Fitting an antibody to a charged patch on a helix-turn-helix protein

A surface of charged side chains and exposed backbone poses a chemical problem: water already suits it well, so a binder must make up for the hydrogen bonds it displaces. The target here, a helix-turn-helix domain protein, offered such a surface across its helices and adjoining loops, and the binder was an antibody Fv. All structures and binding effects described here were computed, and would need experiments to confirm them.

Target sequence: MSKVKHKIHYSKLKLARIRAGISQQELSDRSGVPVKSIGNLEQLRRDINRCRVDIVFRLAQALDCSMEDLLDLEKVSYKKG

Starting antibody: VH: QVQLQESGPGLVKPSETLSLTCTVSGFPVLYYNWHWVRQAPGKGLEWLGVILGNGYTTYNTPFTSRLTISVDTSKNQFSLKLSSVTAADTAVYYCARSYSRGFDHWGQGTLVTVSS VL: EIVLTQSPDFQSVTPKEKVTITCRASQSVDNDLHWYQQKPDQSPKLLIKHASTLVSGIPSRFSGSGSGTDFTLTINSLEAEDAATYYCQQRLSLPVTFGQGTKLEIK

The predicted pose of the binder on its target:
Amino acid sequence: MSKVKHKIHYSKLKLARIRAGISQQELSDRSGVPVKSIGNLEQLRRDINRCRVDIVFRLAQALDCSMEDLLDLEKVSYKKG
Amino acid sequence: QVQLQESGPGLVKPSETLSLTCTVSGFPVLYYNWHWVRQAPGKGLEWLGVILGNGYTTYNTPFTSRLTISVDTSKNQFSLKLSSVTAADTAVYYCARSYSRGFDHWGQGTLVTVSS
Amino acid sequence: EIVLTQSPDFQSVTPKEKVTITCRASQSVDNDLHWYQQKPDQSPKLLIKHASTLVSGIPSRFSGSGSGTDFTLTINSLEAEDAATYYCQQRLSLPVTFGQGTKLEIK
């Protein structure tokens, strides 16, 4: 039952921010996304895959990475293609 | 295709302000991170600062009191002003785009000489 | 500020030989290490991004390796057109920093 919780399920946004060496507040200042929203996304209280695309874009631009780097792609239903 | 082109005066007198503009074609400036990098003759590359399409800037520490980077989304341009220049500011100035932290597009560079 | 130190500063090499250039970071940059080629009177050109990813259009004789603090650019079977100065760069932490450069000349 807890097998899913033992797999590493971590916020890609948090990892990207920590790797960049900046605080949640600095990411908020750079992106224009409220710091509370960043906190909720990093703590997995909100699903980043369900955010408006422009929020994900602004976070990716501020971190100088792609939106794919921030999305939780393993949760996305695949179209075999 | 993204293209960058620096423009501005090639000669600036000491104590005056160096002013350059980078004109971007092929993509709106809103979407990427835009940098100024310079290279003194015979020297390596020195990063000056970055501006995001929303106007947010970060400057390299030695330049925080003298450097202003700005963006004009209607003209698809970003600009550099460096005040109180000396001979040490003589360099080739490049504008560049970053995507995923690498600088994948560069302007051709423009030499700015600071001389009396 | 993360200091990048390249070695060697200068190397004169014979065509078709293997060339290795190193870049050492003063603290870990994970894989955020990028390599550039700059020919005289030209702007830098991105060769390798994220330590080891070859940029589209760059010859396969170029490769990169390393992570953390120690990185290597390798040119297998050097060509005459590879005479240039090579720079490493990180952007994991601002300010962006570059190595001091490695100049390659062809005998």

Residues are numbered sequentially along each chain, and the antibody's are marked heavy or light. Each mutant was built on and compared with the current lead, initially the starting antibody.

Heavy Y31V + L52W + S98N was predicted to impair binding. Heavy Val31 still lay against target Phe57, but heavy Trp52 touched only target Arg30, where leucine had also reached Ala62. Heavy Asn98 lost the serine's hydrogen bond to target Asp64. Elsewhere, the backbone bond from heavy Leu30 to target Gln61 disappeared, as did the salt bridge from light Asp30 to target Arg19, suggesting a shift in the overall fit. The mutant was dropped.

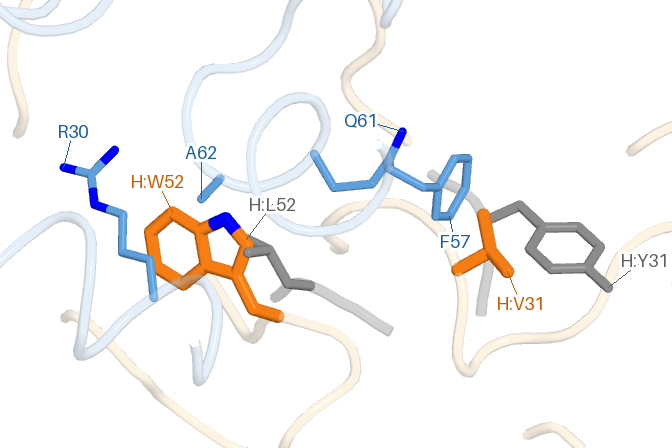
Heavy L52W + Y31V, with old side chains in gray, new ones in orange, and target Arg30, Phe57, Gln61 and Ala62 in blue. Dashes in these pictures mark polar contacts in a single prediction; some don't hold up in repeat predictions, and the text doesn't count them.

With heavy N33Y + Y56W + S98M, predicted affinity fell sharply, and the lead stood. Heavy Asn33 had hydrogen-bonded to the backbone of target Gln61, and heavy Ser98 to target Asp64, while heavy Tyr56 had bonded to target Glu26 and rested on Asp29 and Arg30. The mutant could not be placed reliably on the target. Bulkier side chains may have left no room for these close polar contacts.

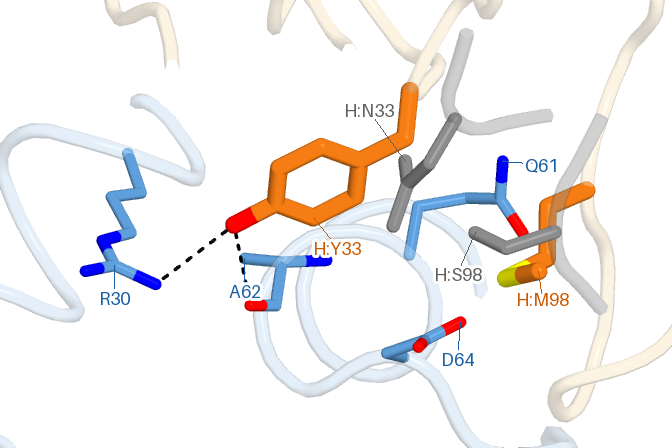
Heavy N33Y + S98M with target Arg30, Gln61, Ala62 and Asp64.

Heavy G53S + N54Y was expected to reduce affinity greatly and was set aside. Heavy Gly53 had only grazed target Gln61, but heavy Asn54 had hydrogen-bonded to the backbone of target Arg30. No dependable complex emerged. Glycine and asparagine both suit tight turns, so replacing them may have reshaped CDR-H2.

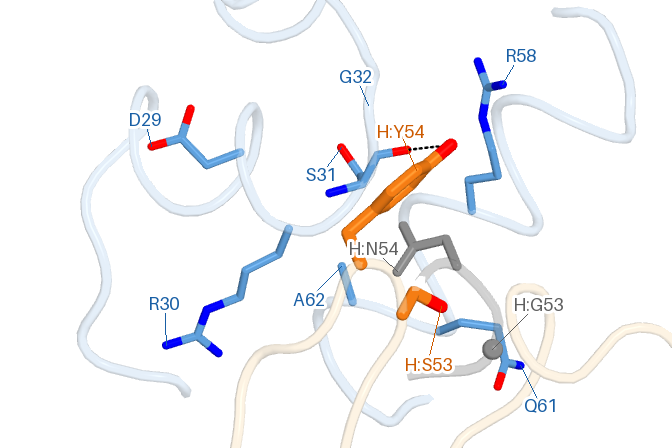
Heavy G53S + N54Y with target residues including Asp29, Arg30, Ser31 and Gln61.

Light N31Y + S93R was predicted to improve binding and became the current lead. Light Ser93 had scarcely reached target Ala20, whereas arginine lay along Ala20 and Gly21 and hydrogen-bonded to the backbone of target Arg19. Small target residues leave their main chain accessible, which plausibly suits a long side chain rich in hydrogen-bond donors. Light Tyr31 made no lasting contact, where asparagine had brushed target Arg19. The contacts pointed toward light Arg93, although the replacements were not tested separately.

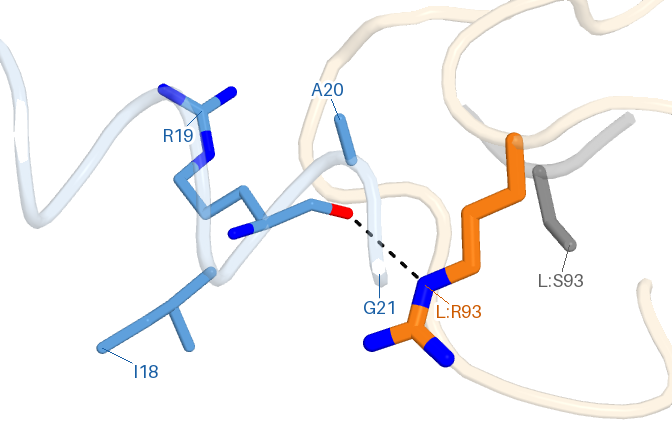
Light S93R beside target Ile18, Arg19, Ala20 and Gly21.

Predicted affinity fell steeply for light R93N + L94Y, which was not kept. Light Asn93 only skimmed target Arg19 through Gly21, losing the arginine's backbone bond and packing. Light Tyr94 settled against target Arg30, which leucine had hardly touched, but this apparently did not compensate.

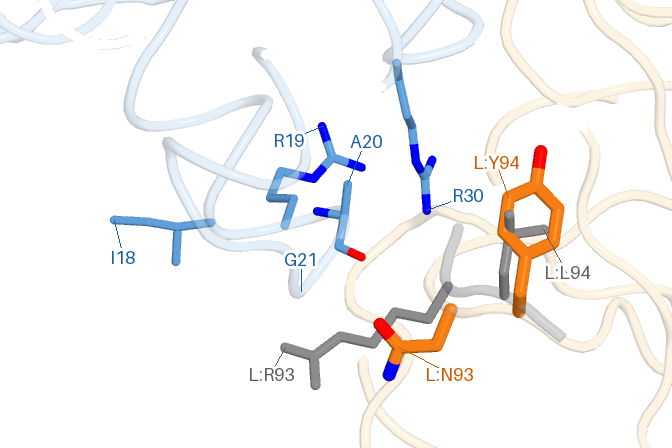
Light R93N + L94Y with target Ile18 through Gly21 and Arg30.

Light R91F + L92Y was expected to reduce affinity, leaving the lead unchanged. Light Phe91 stayed against target Asp64 but could not form the arginine's salt bridge, though it also removed a positive charge near target Arg30. Light Tyr92 rested on target Arg19, as leucine had. The cost could have come from either new aromatic ring or from the lost charge pair.

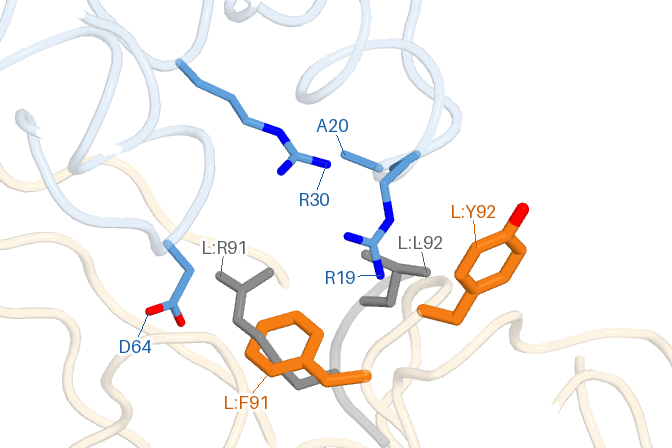
Light R91F + L92Y near target Arg19, Ala20, Arg30 and Asp64.

Heavy L30I + light L92Y was predicted to impair binding severely and was discarded. Heavy Ile30 kept the backbone hydrogen bond to target Gln61, and light Tyr92 still met target Arg19. Light Arg91 lost its packing against target Asp64, while hydrogen bonds appeared from the heavy Tyr32 backbone to target Gln61 and from heavy Asn33 to target Asp64. These contacts did not explain so large a fall.

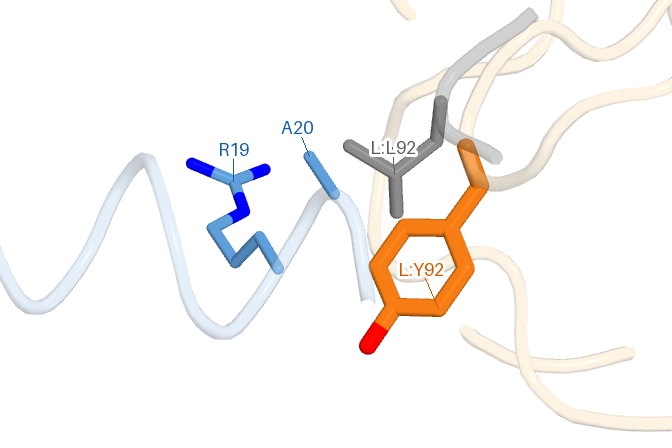
Light L92Y beside target Arg19 and Ala20.

For heavy Y32T + N33H, predicted affinity fell far below that of the lead, which was retained. Heavy Tyr32 had been marginal to target Gln61, while heavy Asn33 had bonded to that residue's backbone. The mutant's position was too uncertain to assign contacts. One possibility is that a ring at heavy position 33 fitted poorly where a compact amide had been.

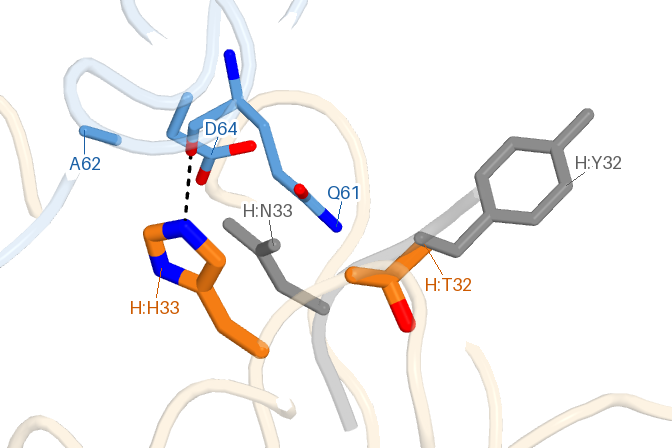
Heavy Y32T + N33H with target Gln61, Ala62 and Asp64.

Heavy Y56D + light R93T was expected to reduce affinity substantially and was not carried forward. It removed the heavy tyrosine that lay on target Asp29 and Arg30, along with the light arginine that held target Arg19 through Gly21, and it yielded no trustworthy arrangement. Threonine probably lacked the arginine's reach, and the new aspartate may have been repelled by target Glu26 and Asp29.

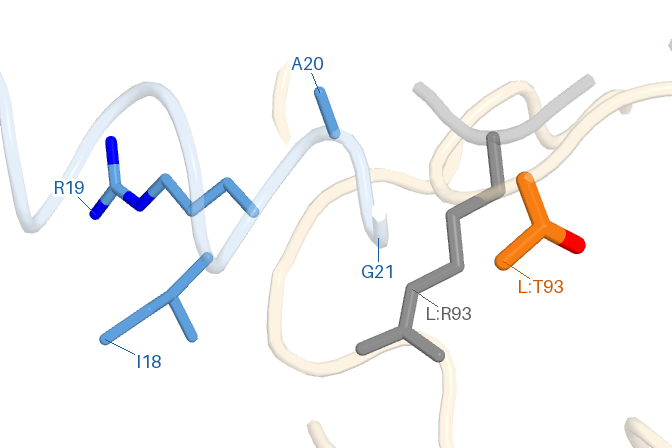
Light R93T with target Ile18 through Gly21.

Light D30W + Y31N was expected to enhance affinity and took over as the current lead. Light Trp30 gave up the aspartate's salt bridge to target Arg19 but remained packed against it. An indole can suit arginine through broad contact and cation–π attraction, and it is easier to strip of water than a carboxylate. That may have helped, though light position 31 returned to asparagine in the same step, still without a persistent contact.

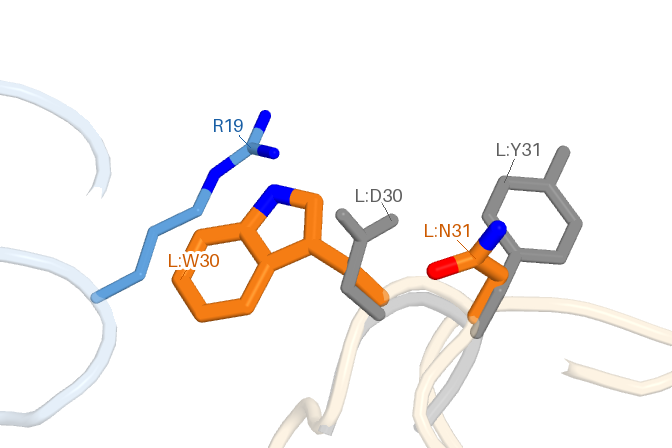
Light D30W + Y31N with target Arg19.

A large fall in predicted affinity followed heavy Y32R + heavy L52F + light R93S, so the lead stayed. Light Ser93 kept only a contact with target Ala20, whereas arginine had also covered Gly21 and, in this lead, bonded to the backbones of target Ile18 and Arg19. Heavy Phe52 exchanged target Gln61 for Arg30 while keeping Ala62, and heavy Arg32 remained peripheral. Heavy Asn33 and Asn54 gained contacts, but heavy Arg101 lost its bond to the backbone of target Leu63. The lost backbone bonds may have outweighed the gains.

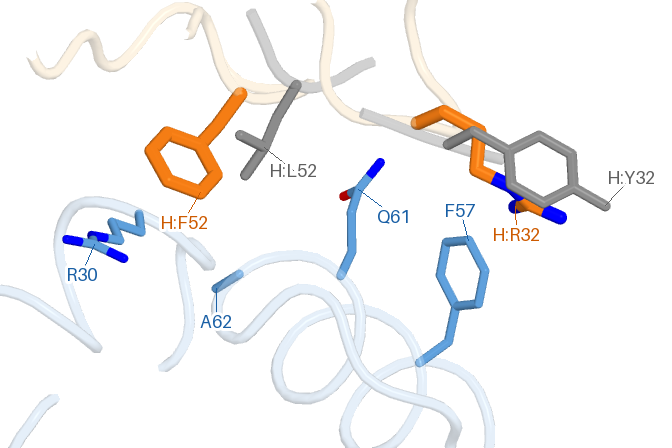
Heavy Y32R + L52F near target Arg30, Phe57, Gln61 and Ala62.

Light L92W + R93N was predicted to impair binding strongly and was dropped. Light Trp92 extended the leucine's contact with target Arg19 to Ile18 and formed a main-chain hydrogen bond with target Gly21. Heavy Ser100 gained a similar bond with target Asp64. Light Asn93, however, made only glancing contact with the stretch that arginine had held, and more contact next door seemed to be no substitute.

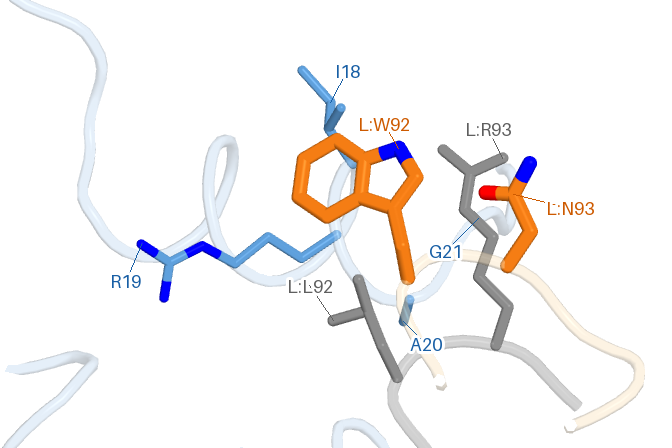
Light L92W + R93N alongside target Ile18 through Gly21.

With heavy Y56A + heavy S100T + light L94E, predicted affinity rose, and the mutant became the current lead. Heavy Thr100 kept the serine's backbone hydrogen bond to target Asp64 and, with an extra methyl group, also nestled against Cys65 and Ser66. Light Glu94 formed a salt bridge with target Arg30, which leucine had scarcely met. Heavy Ala56 gave up target Asp29 but still touched Arg30. Closer packing and a complementary charge were both plausible contributors, but their shares could not be separated.

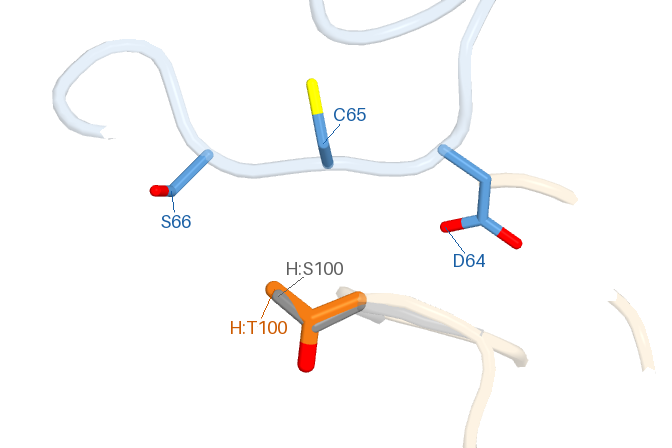
Heavy S100T beside target Asp64, Cys65 and Ser66.

Heavy L52I + T100N was expected to reduce affinity and was not adopted. Heavy Ile52 kept target Gln61 but lost Ala62. Heavy Asn100 still engaged target Asp64 and Cys65, adding a main-chain bond to the former, and traded packing on target Ser66 for a bond to its backbone. Heavy Tyr99 also reached that serine, while light Arg93 lost its bond to target Ile18. The new polar contacts may not have repaid these losses.

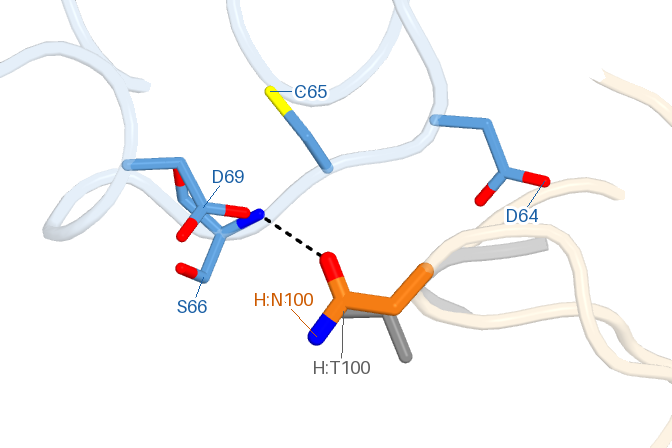
Heavy T100N with target Asp64, Cys65, Ser66 and Asp69.

Heavy Y31L + light R93S sent predicted affinity sharply down, and the lead held. Heavy Leu31 lay against target Phe57 as tyrosine had, but light Ser93 had no stable hold on target Ile18 through Gly21. New contacts elsewhere, including heavy Arg101 with target Ala20 and light Trp30 with target Ile18, apparently could not offset losing the arginine, the aromatic ring, or both.

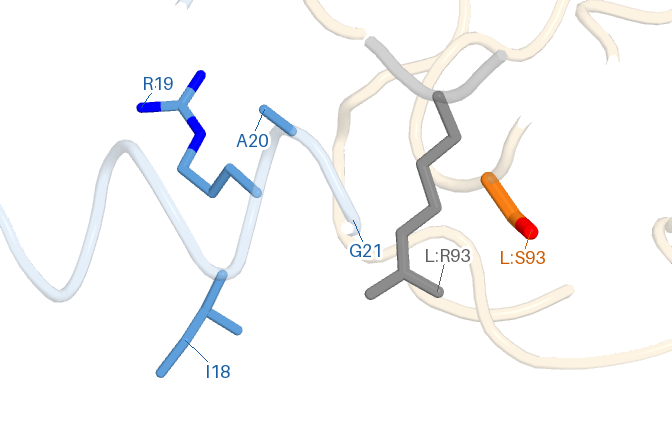
Light R93S near target Ile18, Arg19, Ala20 and Gly21.

Light R91G + E94R left predicted affinity essentially unchanged, and the lead was kept. Light Gly91 lost the arginine's packing and salt bridge with target Asp64. Light Arg94 rested on target Arg30, putting like charges together where a salt bridge had been. New backbone hydrogen bonds linking heavy Thr100 and Arg101 to target Asp64 may have compensated, but the contacts did not fully explain this tolerance.

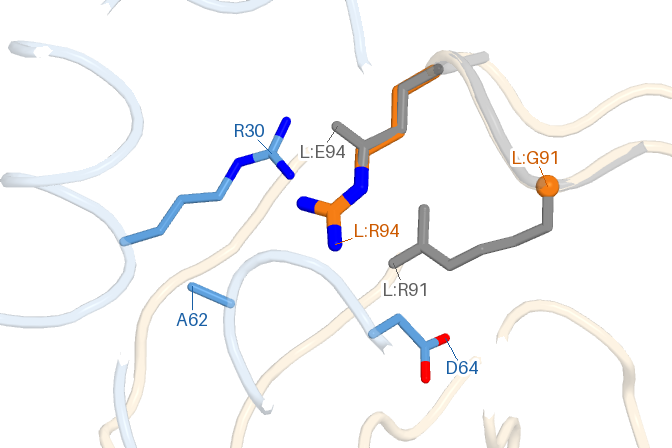
Light R91G + E94R with target Arg30, Ala62 and Asp64.

The best design of the series carried heavy Y56A + S100T and light D30W + S93R + L94E, and was predicted to bind far better than the starting antibody, with a confidently modelled interface.

Final antibody: VH: QVQLQESGPGLVKPSETLSLTCTVSGFPVLYYNWHWVRQAPGKGLEWLGVILGNGATTYNTPFTSRLTISVDTSKNQFSLKLSSVTAADTAVYYCARSYTRGFDHWGQGTLVTVSS VL: EIVLTQSPDFQSVTPKEKVTITCRASQSVWNDLHWYQQKPDQSPKLLIKHASTLVSGIPSRFSGSGSGTDFTLTINSLEAEDAATYYCQQRLREPVTFGQGTKLEIK

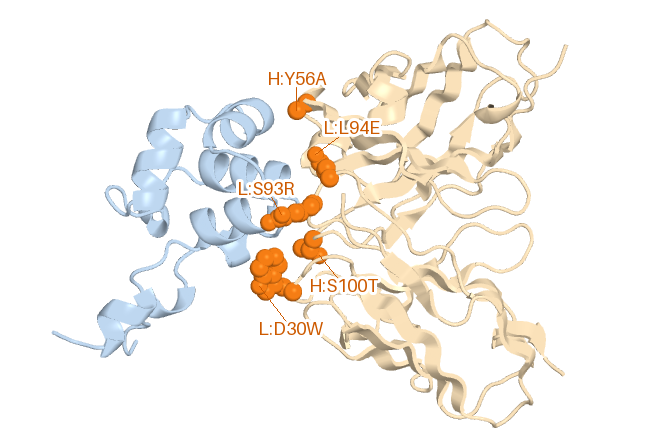
The final complex, with the target in pale blue, the antibody in pale orange, and side chains that differ from the start as orange spheres.

The predictions favored a binder that hydrogen-bonded to the target's exposed backbone and packed closely around those bonds. The most consistent preference was for arginine at light position 93, reaching across target Ile18 through Gly21. Every mutant that shortened it fared much worse, although each carried other replacements. On the heavy chain, the compact polar residues Asn33, Asn54 and Ser98, together with Leu30, Thr100 and Arg101, engaged target Arg30 and the stretch from Gln61 to Ser66. The favored packing put heavy Tyr31 on target Phe57, heavy Leu52 on target Gln61 and Ala62, and light Trp30 and Leu92 on target Arg19, while alanine sufficed at heavy position 56.

Salt bridges appeared more negotiable. Light Arg91 and Glu94 complemented target Asp64 and Arg30, yet could be replaced together with little predicted effect. With the caution that replacements were always tested in combination, the predictions argued against bulkier side chains at heavy positions 33, 54 and 98, departures from leucine at heavy position 52, aromatic rings at light position 92, and short side chains at light position 93.